User: The target is a DUF2917 domain-containing protein from Verrucomicrobiaceae, possibly just one domain of it, and the binder is an antibody Fv.

Target: MNPFVQVPAAFRRGKAPSMRLAYGQVFSRLLDASETLRFRVISGHLWITMEGRREDYHLSSGEILSMDGPGRLVAEGIEDGAVVEIA

Starting design: VH: QVQLVESGGGVVKPGGSLRVSCVVSGFTSDFGATHWVRQAPGKGLEWVSSINNIDGTTNYAESVKGRFTISRDNAKNSLYLQMNSLRAEDTAVYYCARGPFASIRNRFLYPWGQGTLVTVSS VL: QAVVTQPPSVSGAPGQRVIISCTGSGSNIGADYGVHWYQQLPGTAPKLLIYGNNYRRSGVPDRFSGSKSGTSASLAITGLQAEDEADYYCQSLDSSGNFVFGGGTKLTVL

This is the structural model for those sequences.
């Protein structure tokens, strides 16, 4: 039995395409209420905001976050940027 | 790695004009914002002006509004601060800095240049 | 008459813990704008230490930490070392979106 926490379904089989966000570079997407976007940080630092939410999310290497719409999501490379998988 | 180098400081008389410049290198994205922050000798940091790198929106501290103009030349990766009607209290080291701008909770200044000195003196 | 205030100076002996406060109002520190901290060594440009209230920039020793509560924020430095002697500034925004710095704190290591 593998003692590690299970990876969400979007990441279990092979890799989602990776994306590099340089420091200050953003990924932005308008989500409707039925959409979920999942992030896994491979390396670096990623800052995520969602329109209408009070909290921001800071992800470092190995961390995963799922964000449900509705609203505009913005993910931004921080410090030396980030390599992220988005599904 | 992003590097910022200021230039154009010098001695100028009250009422005069001066333009300081900041050349940005190593940065491949036009996202975020670029800023001028000044520090009078022996004093603290004072924000002067910002320009949003995406839409070009500018903001100014009240103390410089109407006298200073921030601008960019993307072809030269350069930021400028045109300073008119200079006063003795404008004497300071002028730093340029960059920073993220997407989240209002994350508007910090990194990296900074090393500054250029402007002295307004008779 | 800084809108955001810091003690003008603090001091401590090597190995001690010091706290530098950053006090404002509901329209700046007390709002959801985030508080950031900078170290400035003599004759040099400021250097980012802490962003977003409590996130330590990579390479900054873990003896530096930030926090925010109400209309006040704090930078704590534990295990004080001689090289920590510097000026420290907090920074946030005001309700107009303008950048606001605290007045600065000179840290002396005895």

How does it sit?

Advisor: All structures and binding effects here are computed, with none measured at the bench. Numbering runs sequentially along each chain. HC and LC mark the binder's heavy and light chains, and unmarked residues are the target's.

HC CDR-H1 lies along Y23 to V26, while CDR-H3 reaches Y23, W47, D56 and I78. LC Y51 and CDR-L2 cover H45, W47, H58, I78 and E79.

User: HC F31 packs against G24, Q25 and V26, and LC S58 hydrogen-bonds to H45 and E79. Do HC F31Y and LC S58F together hurt or help?

Advisor: They hurt predicted binding. No reliable pose emerges, though phenylalanine necessarily lacks serine's hydrogen-bonding hydroxyl.

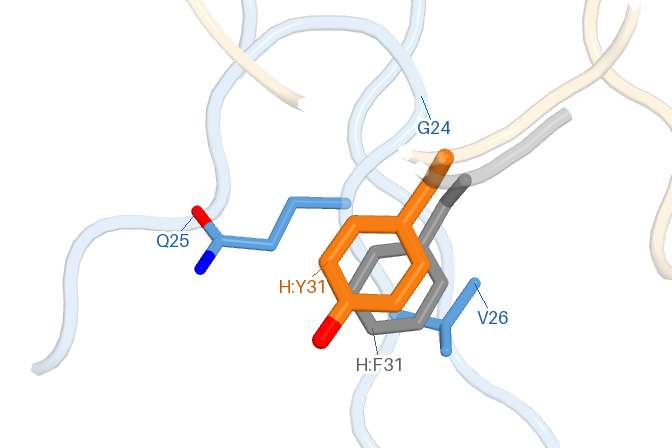
HC F31Y is shown near G24, Q25 and V26, with the old side chain gray, the new one orange and target residues blue. Each close-up shows one of several predicted models, with close polar atoms joined by dashes; a bond that most other predictions lack is treated as absent in the text.

User: HC T28, in CDR-H1, has no steady contact. Would HC T28I be preferred over the incumbent?

Advisor: No, the incumbent is predicted to bind better. The variant's placement is uncertain, so contacts offer no explanation.

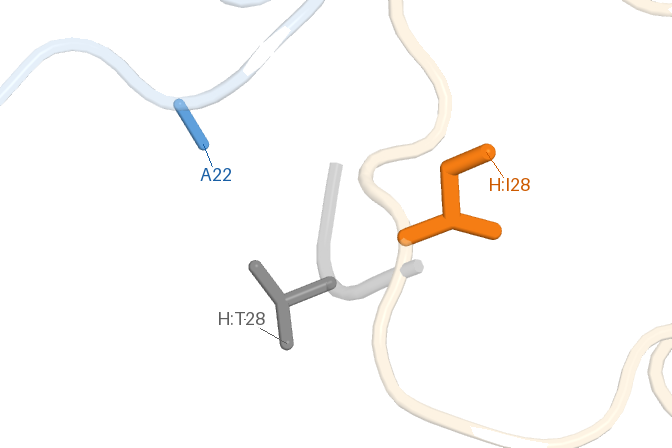
HC T28I is shown near A22, with the variant laid onto the earlier design's pose.

User: Is HC F31Y alone, at the contact with G24 to V26, a downgrade?

Advisor: No, it is essentially a lateral move in the predictions, so the incumbent stays. Tyrosine keeps G24 and Q25 but loses V26. This tolerance points to LC S58F as the likely problem in the earlier pair.

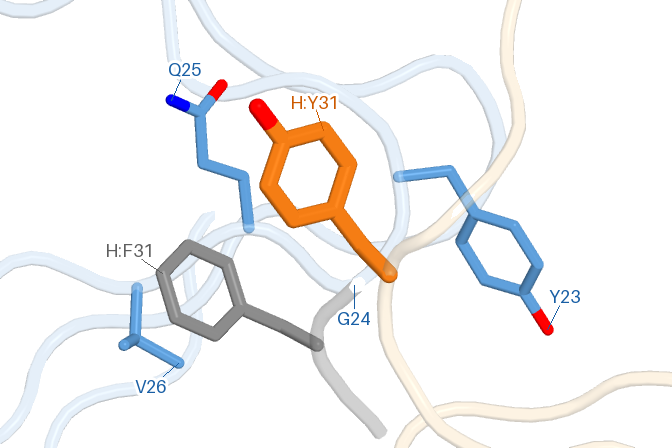
HC F31Y is shown with Y23, G24, Q25 and V26.

User: Framework residue LC Y51 packs against W47, H58, I78 and E79, hydrogen-bonding to H58 and E79. What does LC Y51R do?

Advisor: It badly hurts predicted binding and leaves no dependable pose. A flexible, charged side chain probably cannot replace a ring that combines broad packing with a well-placed hydroxyl.

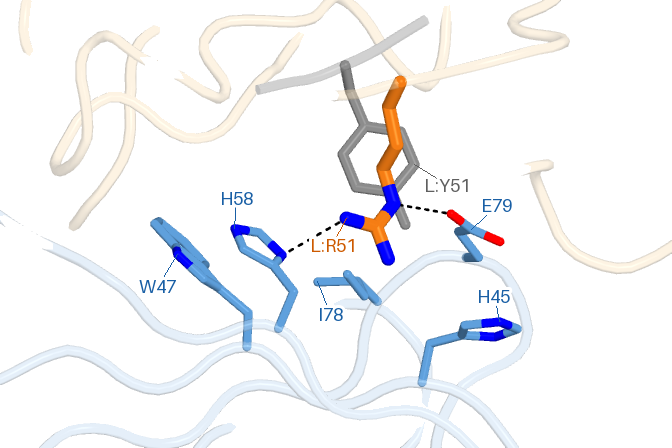
LC Y51R is shown with H45, W47, H58, I78 and E79.

User: LC Y55, in CDR-L2, rests against W47 and H58. Would LC Y55T be preferred?

Advisor: No, the predictions favor the incumbent. The pose is unresolved, but threonine is plausibly too short to cover those rings.

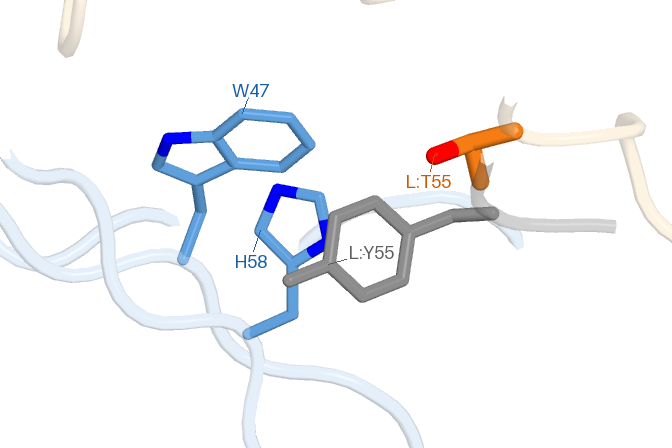
LC Y55T is shown with W47 and H58.

User: HC N106, in CDR-H3, touches W47. Should HC N106T count as a downgrade?

Advisor: No, it is a predicted upgrade and becomes the incumbent. Threonine keeps W47, adds I78 and hydrogen-bonds to E76, so its methyl and hydroxyl seem to suit this mixed surface. HC F101 gains a backbone hydrogen bond to E76 and HC F108 reaches I78, while HC F31 loses V26.

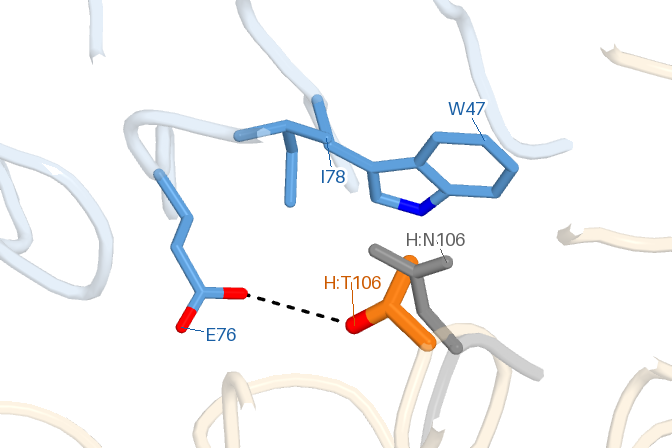
HC N106T is shown with W47, E76 and I78.

User: HC D30 has no steady contact, and HC F31 now touches G24 and Q25. Do HC D30P and F31Y hurt or help?

Advisor: Neither, by prediction, and they are not kept. Proline stays off the target, and tyrosine adds a contact with P3 to no apparent benefit.

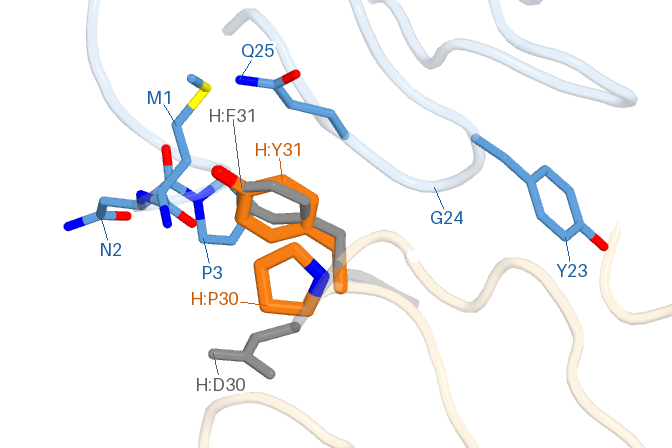
HC D30P and F31Y are shown with M1, N2, P3, Y23, G24 and Q25.

User: HC P100 packs against Y23 and I78. Would HC P100N be preferred?

Advisor: No, the incumbent is expected to bind far better. Asparagine keeps Y23 and hydrogen-bonds to E76 but gives up I78. HC F101 loses its E76 bond and HC F108 its I78 contact, suggesting that proline's rigidity organizes CDR-H3.

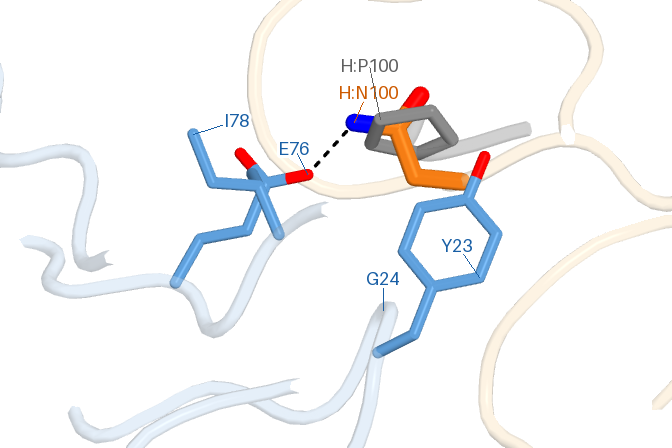
HC P100N is shown with Y23, G24, E76 and I78.

User: HC F101 binds E76 through its backbone, and LC Y51 spans W47, H58, I78 and E79. Is HC F101L with LC Y51W a downgrade?

Advisor: Yes, a large predicted one, without a trustworthy pose. Tryptophan is bulkier than tyrosine and lacks its hydroxyl, but the two substitutions cannot be judged separately.

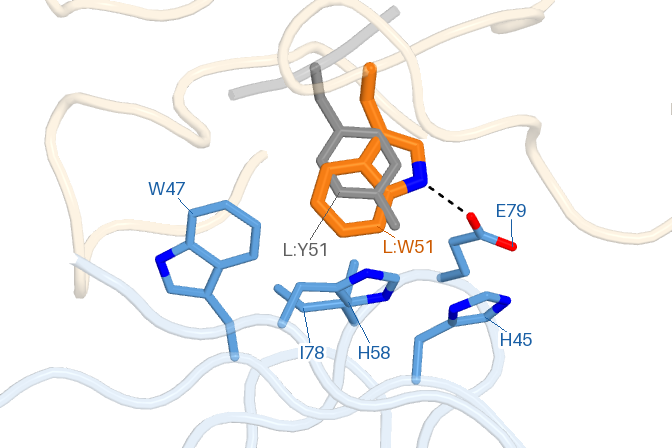
LC Y51W is shown with H45, W47, H58, I78 and E79.

User: HC S103 hydrogen-bonds to D56, and LC R56 only grazes E79. What do HC S103N and LC R56K do?

Advisor: They hurt modelled binding. Lysine still grazes E79, while asparagine trades the D56 bond for packing against W47. That lost bond is a plausible cause, though it is not isolated.

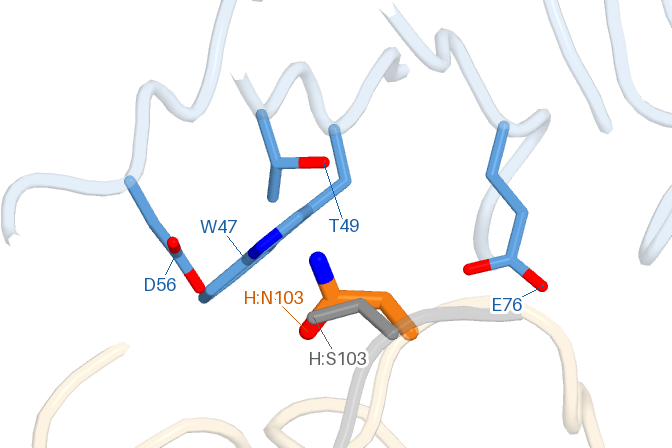
HC S103N is shown with W47, T49, D56 and E76.

User: HC R105 packs against D56, forms a salt bridge with it and hydrogen-bonds to the R54 backbone. Would HC R105H be preferred?

Advisor: No, the incumbent is predicted to bind better. Histidine touches and hydrogen-bonds to D56 but loses the salt bridge and R54, probably because it is shorter and mostly uncharged.

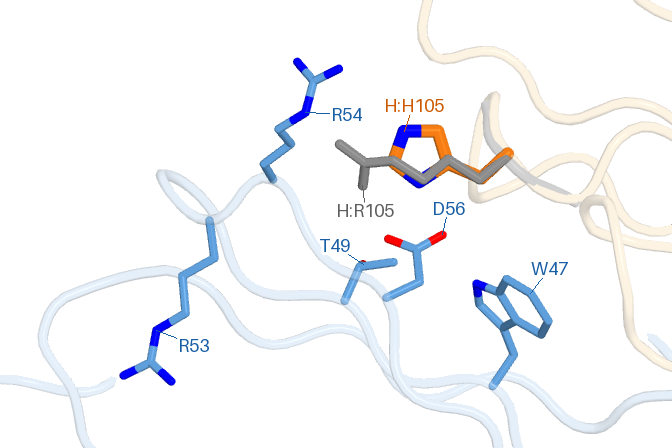
HC R105H is shown with W47, T49, R53, R54 and D56.

User: HC T106 touches W47 and I78 and bonds to E76. Is HC T106H a downgrade?

Advisor: Yes, a large one in the predictions. Histidine packs against W47 and hydrogen-bonds to it and E76, yet loses I78. Compact shape and nonpolar contact seem to matter more here than extra hydrogen bonding.

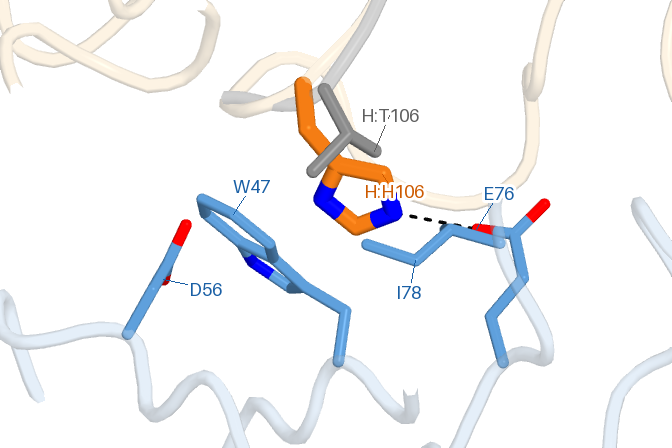
HC T106H is shown with W47, D56, E76 and I78.

User: HC F31 covers G24 and Q25, and HC R105 holds R54 and D56. Do HC F31T and R105Y hurt or help?

Advisor: They greatly hurt predicted binding. Threonine touches only V26, and tyrosine merely packs against D56. Losing the ring at one site and the charge at the other could both contribute.

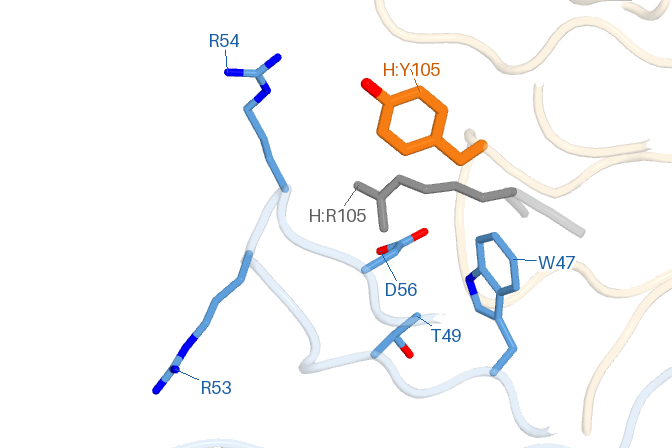
HC R105Y is shown with W47, T49, R53, R54 and D56.

User: HC T106 meets W47, E76 and I78. HC Y110 packs against Y23 and E79, with a backbone bond to Y23. Would HC T106N with Y110D be preferred?

Advisor: No, the incumbent has the better predicted binding. Asparagine keeps only W47, aspartate only the backbone bond, and HC F108 loses I78. HC R98 gains Y23 and LC R57 a salt bridge to E79, apparently without compensating. Undoing the earlier threonine gain could itself explain the decline.

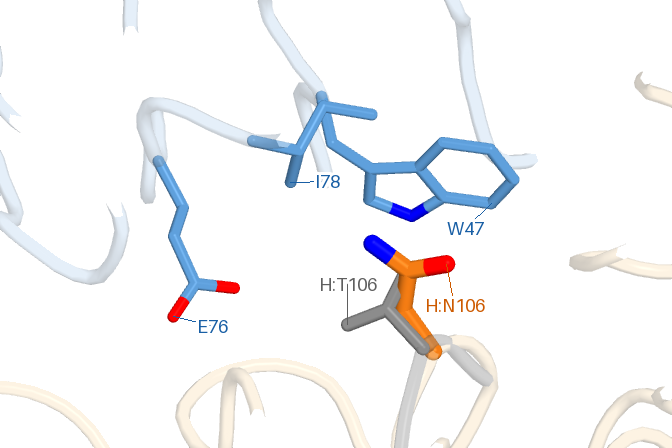
HC T106N is shown with W47, E76 and I78.

User: HC F31 touches G24 and Q25, and the HC F101 backbone binds E76. Is HC F31Y with F101R a downgrade?

Advisor: No, it is a computed upgrade and the new incumbent. Tyrosine adds A22 and a hydrogen bond to Q25, arginine retains the backbone bond, and HC A102 now packs against E76. Positive charge may suit this acidic neighborhood, although no salt bridge appears. HC F31Y was neutral earlier, which hints at a role for arginine without isolating it.

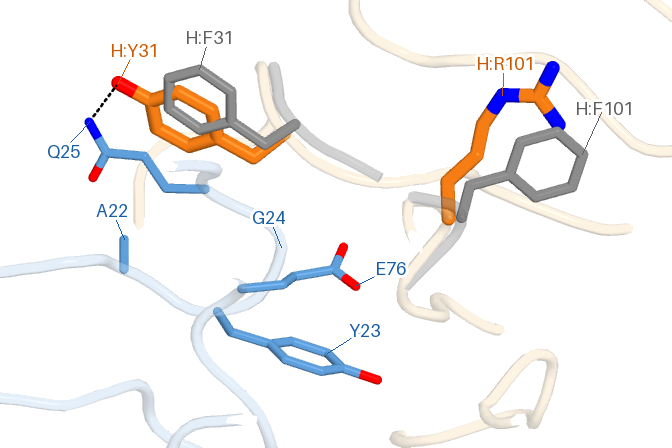
HC F31Y and F101R are shown with A22, Y23, G24, Q25 and E76.

User: Neither HC T28 nor HC I54, in CDR-H2, has a steady contact. Do HC T28D and I54E hurt or help?

Advisor: They help predicted binding, and both are carried forward. Aspartate packs against A22 and hydrogen-bonds to the Y23 backbone, which HC R98 now also binds. Glutamate stays off the target. A polar partner for that backbone may explain the gain, and isoleucine at HC 28 could not supply one, but the credit belongs to the pair.

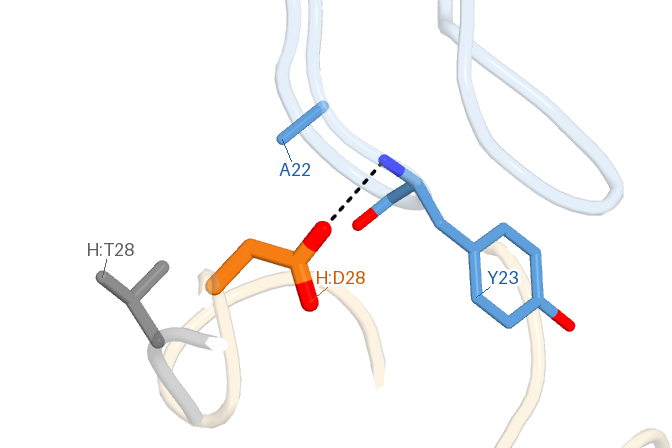
HC T28D is shown with A22 and Y23.

User: HC Y110 still packs against Y23 and E79, with its backbone bond to Y23. Would HC Y110I be preferred?

Advisor: No, the incumbent is predicted to bind far better. Isoleucine keeps the Y23 contacts, but both it and LC R57 lose E79. Tyrosine's reach probably lets it bridge the two target loops.

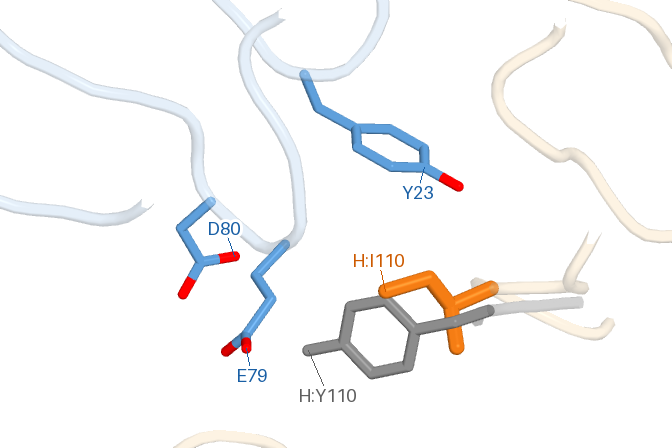
HC Y110I is shown with Y23, E79 and D80.

User: Which design is best overall?

Advisor: The one carrying HC T28D, F31Y, I54E, F101R and N106T. Its predicted binding is far better than the starting design's, and its interface is modelled with confidence.

Final design: VH: QVQLVESGGGVVKPGGSLRVSCVVSGFDSDYGATHWVRQAPGKGLEWVSSINNEDGTTNYAESVKGRFTISRDNAKNSLYLQMNSLRAEDTAVYYCARGPRASIRTRFLYPWGQGTLVTVSS VL: QAVVTQPPSVSGAPGQRVIISCTGSGSNIGADYGVHWYQQLPGTAPKLLIYGNNYRRSGVPDRFSGSKSGTSASLAITGLQAEDEADYYCQSLDSSGNFVFGGGTKLTVL

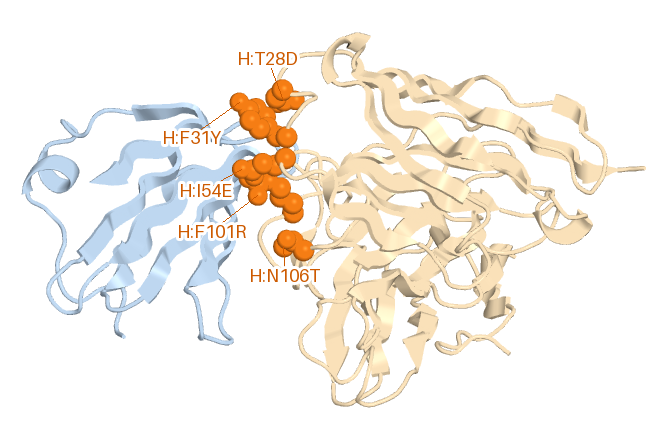
The final complex is shown with the target pale blue, the binder pale orange and side chains that differ from the start as orange spheres.

User: What does this target want from a binder?

Advisor: The predictions favor tyrosines at LC 51 and LC 55 over W47 and H58, small polar LC S58 beside H45 and E79, and HC Y110 between Y23 and E79. In CDR-H3 they favor rigid HC P100 against Y23 and I78, compact HC T106 against W47, and HC S103 with positively charged HC R105 at D56.

Along A22 to Q25, an aromatic ring at HC 31 and a hydrogen-bond acceptor at HC 28 appear suitable. HC R101 and E54 have support only as members of pairs.

The predictions argue against replacing those tyrosines, adding bulk at LC 58 or HC 106, removing the charge at HC 105, or trading I78 packing for hydrogen bonds.